# Side-chain changes in a minibinder against AmpD

The target is the 1,6-anhydro-N-acetylmuramyl-L-alanine amidase AmpD from Prevotellaceae.

Target sequence: MKKPLKPLKQVSLLVVHCTATKCNRPFSVENLVACGEAKYGQCSYHYYVRRDGEVIPLLPETVQGVHARHYNYCSLGIVYEGGLNEKGQAYDTRTEAQKHALYELLKDLTEEYPQARIVGHCELPHVAKDCPCYFPSREYANLQPK

Starting binder: GTYEKPTLKEKKQFLIRIFYEVFGDRDLDNHDLFKLAPFLEELEEEGFKFILYRDGNTKTIITDEEKVKEKLREFF

In silico complex, binder last:
Amino acid sequence: MKKPLKPLKQVSLLVVHCTATKCNRPFSVENLVACGEAKYGQCSYHYYVRRDGEVIPLLPETVQGVHARHYNYCSLGIVYEGGLNEKGQAYDTRTEAQKHALYELLKDLTEEYPQARIVGHCELPHVAKDCPCYFPSREYANLQPK
Amino acid sequence: GTYEKPTLKEKKQFLIRIFYEVFGDRDLDNHDLFKLAPFLEELEEEGFKFILYRDGNTKTIITDEEKVKEKLREFF
């Protein structure tokens, strides 16, 4: 059954995620989208950052994602490819291209939503995960609202 | 009914059902969901076949479900 997409009427958070996939095993856009559609009837995230730094827009920013329990109504979901090392352990696997792309994307988004705060998924209350395997609130301190 | 090649979405819907049959009410979060991709790749590399049987409004994946469950328990 296909459910209507919920509108996103406010953006007060930019939440950074990883796919928690091995850095040496590509996780295609098709797989990412198919996972969300299979479980939720929709893609889960607004932006996907591939290992080569390609930024792929997915959901329109006017539509709620399914990426952060209790925060989907007020957030954009940004997910990067990776988050596990070759041994399957949680690790900051971001390539230099991904680091650059994430920064530029978040900079652009904070210009569009000047009151939005940048956090990692694990920095939200009651999230017992390593996702995104670094601390966006600290890394992007210079992009946070004043 | 007809026998078709399932879409990626249909194979994932099947694996989500199998996940719940194996693990019960365990929450399938997005990371668990994404882990189904390499699991499916391993099954297909091992020669598992997935056929979609469509009969009216009913869609059924035909495969060796007990062996898929066995592999799933090992993978997770």
């Amino acid at each position: 059954m296909k459910k209507p997409l919920k509108p996103l009427k406010q953006v007060s958070l930019l939440v950074v995620h990883c796919t928690a996939t091995k850095c040496n095993r590509p996780f295609s856009v098709e797989n990412l989208v198919a996972c969300g559609e299979a479980k939720y009837g929709q893609c889960s995230y607004h932006y996907y950052v591939r290992r080569d730094g390609e930024v792929i827009p997915l959901l329109p920013e006017t539509v709620q994602g399914v990426h952060a329990r209790h925060y989907n109504y007020c957030s954009l979901g940004i997910v990067y490819e990776g988050g596990l090392n070759e041994k399957g352990q949680a690790y900051d696997t971001r390539t230099e291209a991904q680091k650059h792309a994430l920064y530029e994307l978040l900079k652009d988004l904070t210009e569009e939503y000047p009151q939005a705060r940048i956090v990692g998924h694990c920095e939200l209350p009651h999230v017992a995960k390593d996702c995104p395997c670094y601390f966006p609130s600290r890394e992007y301190a210079n992009l946070q609202p004043k | 009914g007809t026998y078709e090649k399932p879409t990626l979405k249909e194979k994932k819907q099947f694996l989500i059902r199998i996940f719940y049959e194996v693990f019960g009410d365990r929450d399938l979060d997005n990371h668990d969901l994404f882990k189904l991709a390499p699991f499916l790749e391993e099954l297909e590399e091992e020669g598992f076949k997935f056929i979609l049987y469509r009969d009216g409004n009913t869609k059924t994946i035909i495969t060796d479900e007990e062996k898929v469950k066995e592999k799933l328990r090992e993978f997770f």

All structures and binding outcomes described here are computed, not measured.

## Helix 1 and the loop

Grafting K9Y/L28F onto the starting binder, the first template, greatly loosens its predicted grip on the target. In helix 1, Y9 lies against target E37 and A38, as K9 does. In the loop, F28 rests on target K39 but lacks the backbone hydrogen bond that L28 makes to it. Removing a positive charge beside E37 may be costly, as may a bulkier loop, but this mutant cannot separate the two.

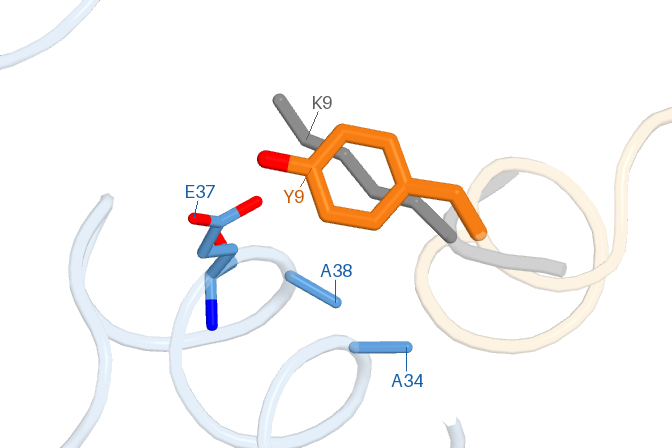
K9Y beside target A34, E37 and A38, with the old side chain gray, the new one orange and target residues blue. The close-ups each come from a single predicted structure, whose polar contacts are dashed; the text follows the consensus of the predictions, so the two can differ.

## Helix 2 near target F27 and R25

It would seem that A37F leaves predicted affinity much lower. Both side chains at this helix 2 position touch target F27 and N31, so the ring finds no new partner. Binder K9 and K12 lose contact with target A38 and A34, respectively, which suggests that the extra bulk shifts the binder in its site.

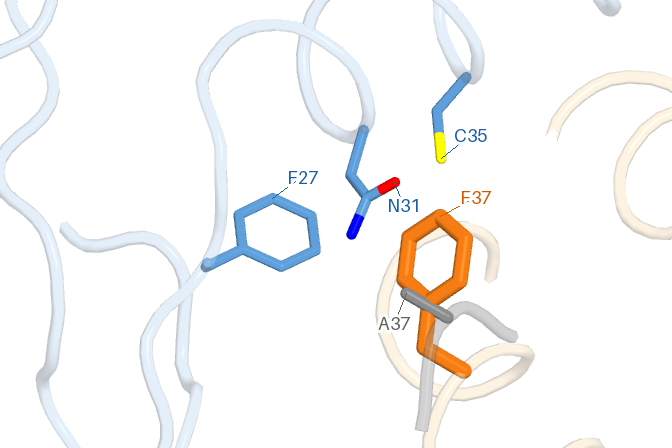
A37F with target F27, N31 and C35.

P38L, applied to the starting binder, yields a tighter binder in the model. P38 only grazes target R25, whereas L38 packs against both R25 and F27. Leucine probably covers this surface better, and it suits a helix better than proline does. Binder H31 also gains a hydrogen bond to target K129, and binder N30 trades its bond to target Y40 for one to S44. This mutant becomes the template.

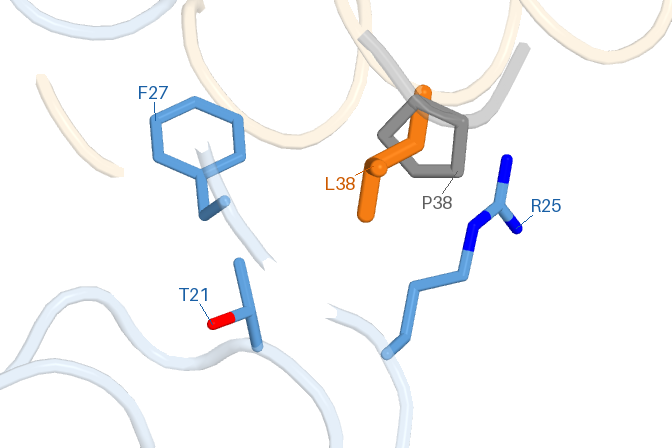
P38L with target T21, R25 and F27.

Relative to the template, E45K seems to leave predicted complex formation essentially unaffected. The salt bridge from E45, in helix 2, to target R25 disappears, and K45 has no stable partner. Binder E42 pairs with R25 instead, which may offset the loss. The template keeps E45.

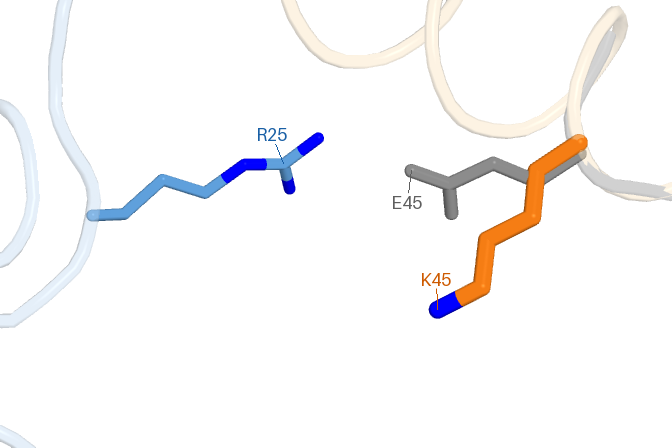
E45K with target R25.

## The loop and its flanking helices

Grafting D27E onto the template leaves its modelled grip about the same. D27, in the loop, scarcely reaches target R69, while the longer glutamate forms a salt bridge with it. Such a pair may gain little over interactions with water, and the change is not kept.

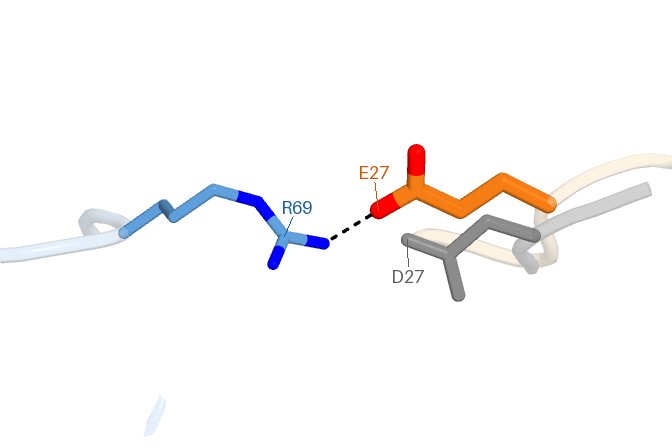
D27E with target R69.

It would seem that Y20F/H31R leaves computed affinity far lower. In helix 1, F20 lacks the hydroxyl through which Y20 hydrogen-bonds to target K39. In helix 2, H31 bonds to the backbone of target C18 and to K129 while nestling against T19, A20 and C131, whereas R31 keeps only the A20 contact. A long, charged side chain plausibly fits poorly where the compact ring sits, although neither change is tested alone.

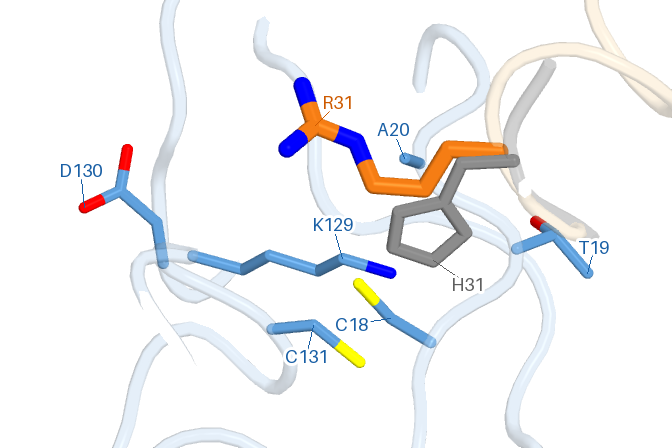
H31R with target C18, T19, A20, K129, D130 and C131.

L28K, applied to the template, yields a binder predicted to be looser. L28 only brushes target K39 and Y40, but K28 brings a positive charge close to target R69, and repulsion is a likely cost. The hydrogen bonds from binder Y20 to target K39 and from binder N30 to target S44 also go, although others form.

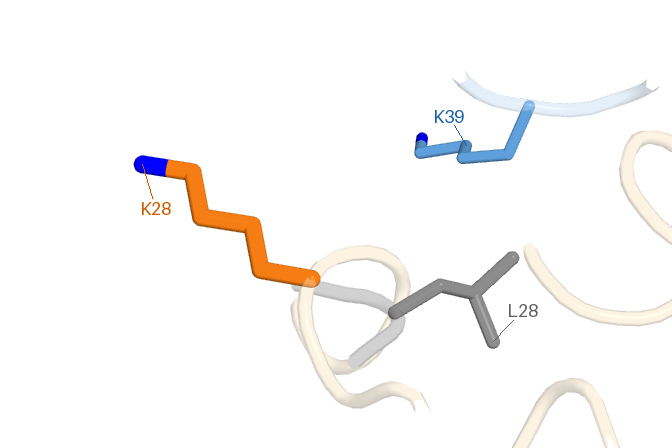
L28K with target K39.

Relative to the template, L33Y seems to strongly disfavor complex formation in the model. L33, in helix 2, sits against target C35, K39 and Y40, while Y33 exchanges Y40 for A38. Binder Q13 and I16 both lose contact with A38, and I16 also leaves K39. The larger ring appears to crowd helix 1 away from the target.

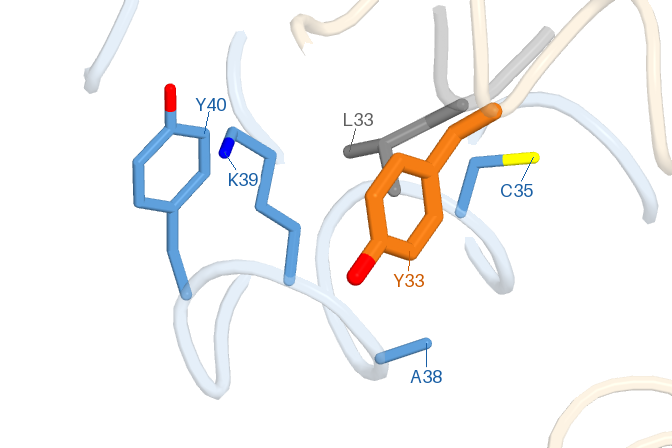
L33Y with target C35, A38, K39 and Y40.

Grafting E45Q onto the template makes no real difference to its predicted grip. The neutral amide gives up the salt bridge to target R25, and no replacement appears. Together with E45K, this suggests that the charge at binder position 45 is dispensable. The template is unchanged.

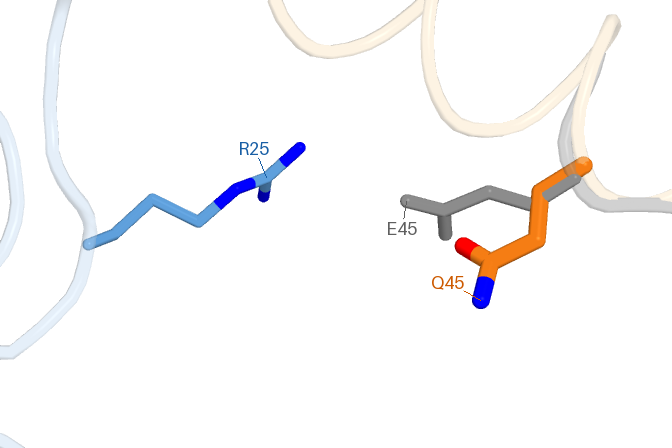
E45Q with target R25.

It would seem that L28W leaves expected affinity lower. W28 packs against target K39, which L28 hardly reaches, but binder N30 switches its hydrogen bond from target S44 back to Y40. The large ring may disturb the loop leading into helix 2, although the contacts give no clear explanation.

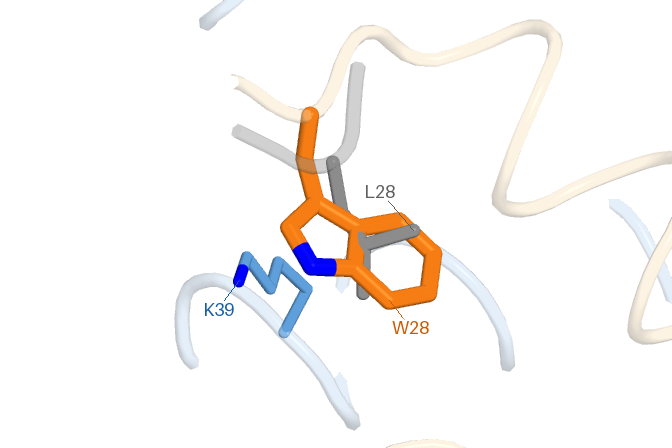
L28W with target K39.

A37P, applied to the template, yields a much looser binder in the prediction. A37 touches target F27, and P37 adds N31 and C35. However, binder L38 leaves F27, and the hydrogen bonds from binder N30 to target S44 and from binder H31 to target K129 are lost. Proline cannot donate a backbone hydrogen bond and probably distorts helix 2 here.

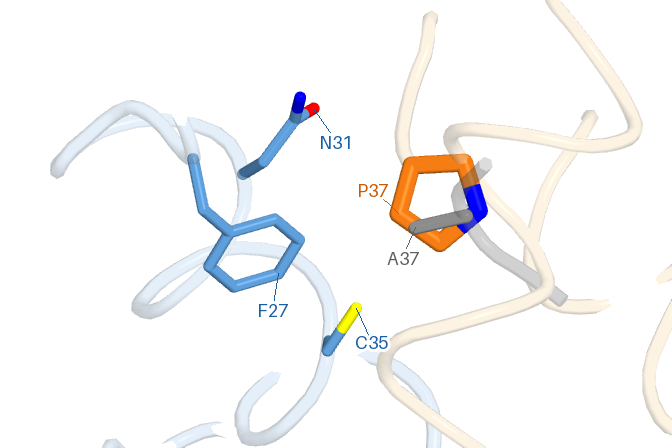
A37P with target F27, N31 and C35.

Relative to the template, L28I seems to leave modelled complex formation unaffected. I28 rests more fully on target K39 than L28 does, and binder L38 picks up target T21, without a detectable benefit. An uncharged side chain of leucine's size appears to be tolerated in the loop. The template retains L28.

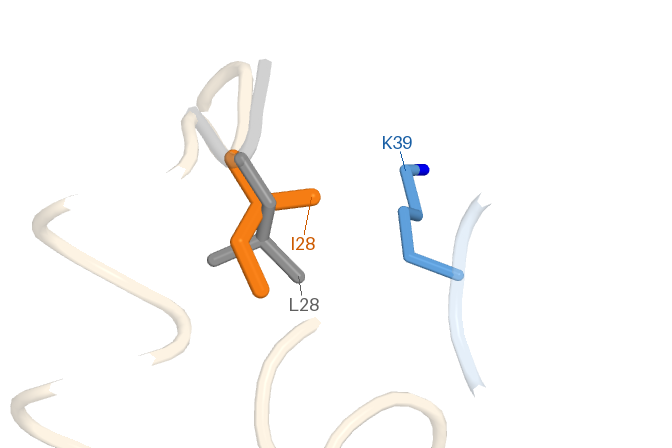
L28I with target K39.

Grafting Y20R/L28I onto the template leaves its computed grip much as before. R20 replaces the hydrogen bond from Y20 to target K39 with a nearby like charge, while I28, like L28, only skims target K39 and Y40. The Y20 bond thus looks expendable, which points to H31R as the likelier cause of the Y20F/H31R result. Neither change is carried forward.

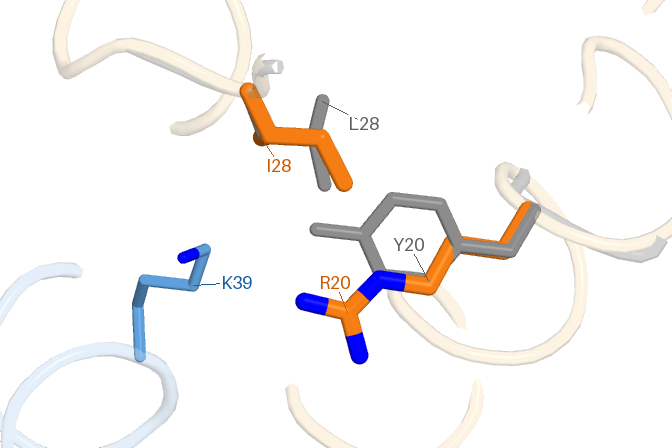
L28I and Y20R with target K39.

It would seem that N30F leaves predicted affinity far lower. At the start of helix 2, N30 hydrogen-bonds to target S44, Y45 and the backbone of V66. F30 lies against target Y40, V66 and H67 but can make none of those bonds, and binder H31 loses its bond to target K129. Nonpolar contact apparently cannot replace this polar network.

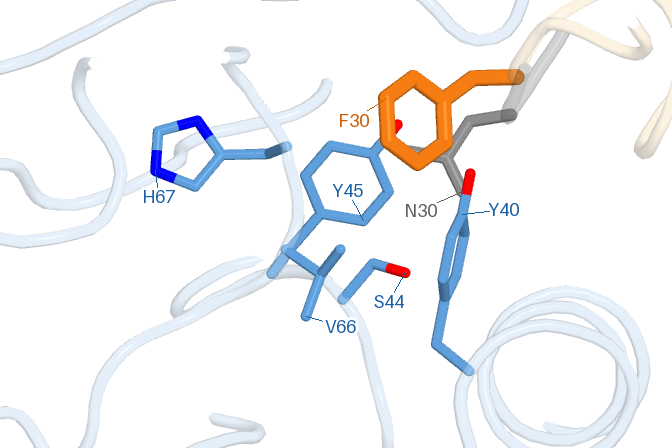
N30F with target Y40, S44, Y45, V66 and H67.

## The helical faces and charged edges

K12I/L38F, applied to the template, yields a binder predicted to be tighter. In helix 1, I12 gives up the hydrogen bond from K12 to target N31, keeps target A34 and C35, and adds A38. In helix 2, F38 retains the leucine's contacts with target R25 and F27 and extends to T21, while binder E42 gains a salt bridge to R25. Both new side chains plausibly cover more nonpolar surface, but their contributions cannot be separated. This mutant becomes the template.

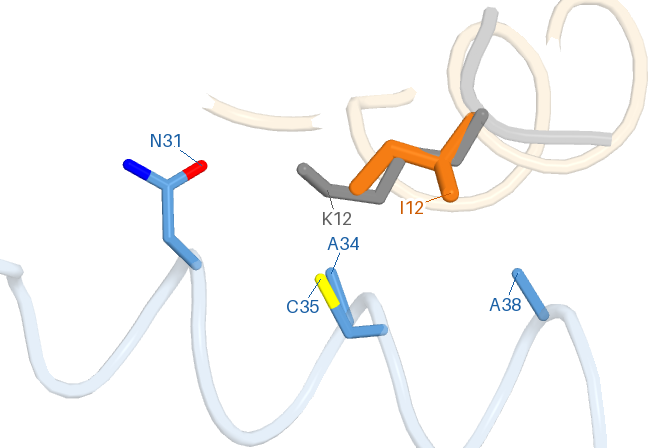
K12I with target N31, A34, C35 and A38.

Relative to the new template, D29H seems to leave computed complex formation about the same. The loop's salt bridge from D29 to target K129 gives way to glancing contacts with Y40 and K129. Binder D27 also loses a salt bridge to target R69, and binder H31 its hydrogen bond to K129, so these interactions appear to matter little. The change is not kept.

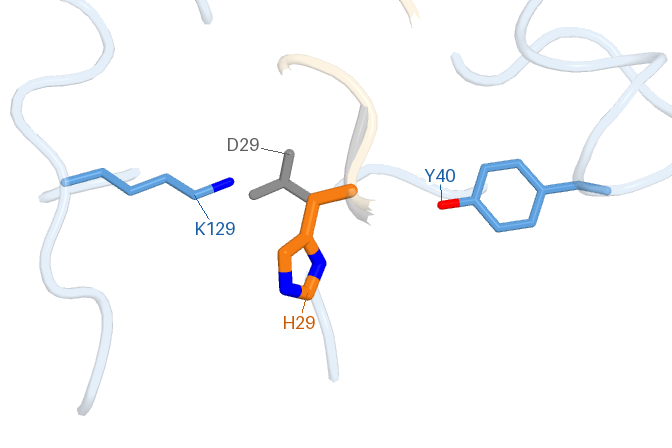
D29H with target Y40 and K129.

Grafting E42D onto the template leaves its predicted grip essentially unchanged. The shorter acid in helix 2 still forms a salt bridge with target R25, so either length seems to serve. The template keeps E42.

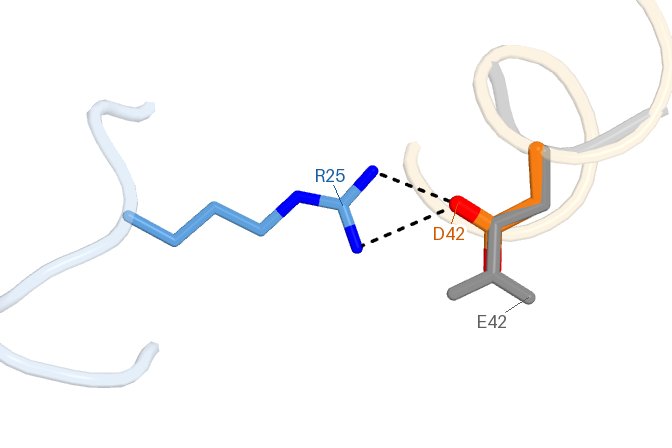
E42D with target R25.

## The interface as a whole

The best design is the K12I/L38F mutant, which differs from the starting binder by K12I/P38F. It is predicted to bind far better than the start, and its interface is modelled with confidence.

Final binder: GTYEKPTLKEKIQFLIRIFYEVFGDRDLDNHDLFKLAFFLEELEEEGFKFILYRDGNTKTIITDEEKVKEKLREFF

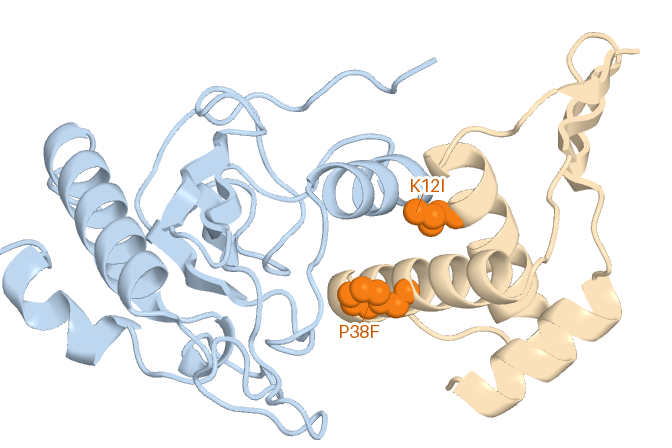
The final complex, with the target pale blue, the binder pale orange and the side chains that differ from the start as orange spheres.

The predictions favor a binder whose helix 2 combines precise polar contacts with well-fitted nonpolar ones. They favor asparagine at binder position 30, bonded to target S44, Y45 and the V66 backbone, and probably histidine at 31, against target C18 to A20 and C131. Position 33 prefers leucine to tyrosine, and 37 prefers alanine to phenylalanine or proline. Position 38 suits a sizeable hydrophobic side chain over target R25 and F27. Binder F34 contacts target T19, F27, L32, C35 and Y45, but is never varied.

On helix 1, binder L8, K9, I12, Q13 and I16 cover the target helix between E30 and K39, although isoleucine at 12 is supported only in combination with F38. In the loop, position 28 accepts leucine or isoleucine, while lysine and tryptophan are disfavored. Making or breaking individual salt bridges to target R25, R69 and K129 has little effect. The predictions instead favor covering nonpolar surface where there is room, preserving the polar contacts at the start of helix 2, and avoiding extra bulk at 33 and 37.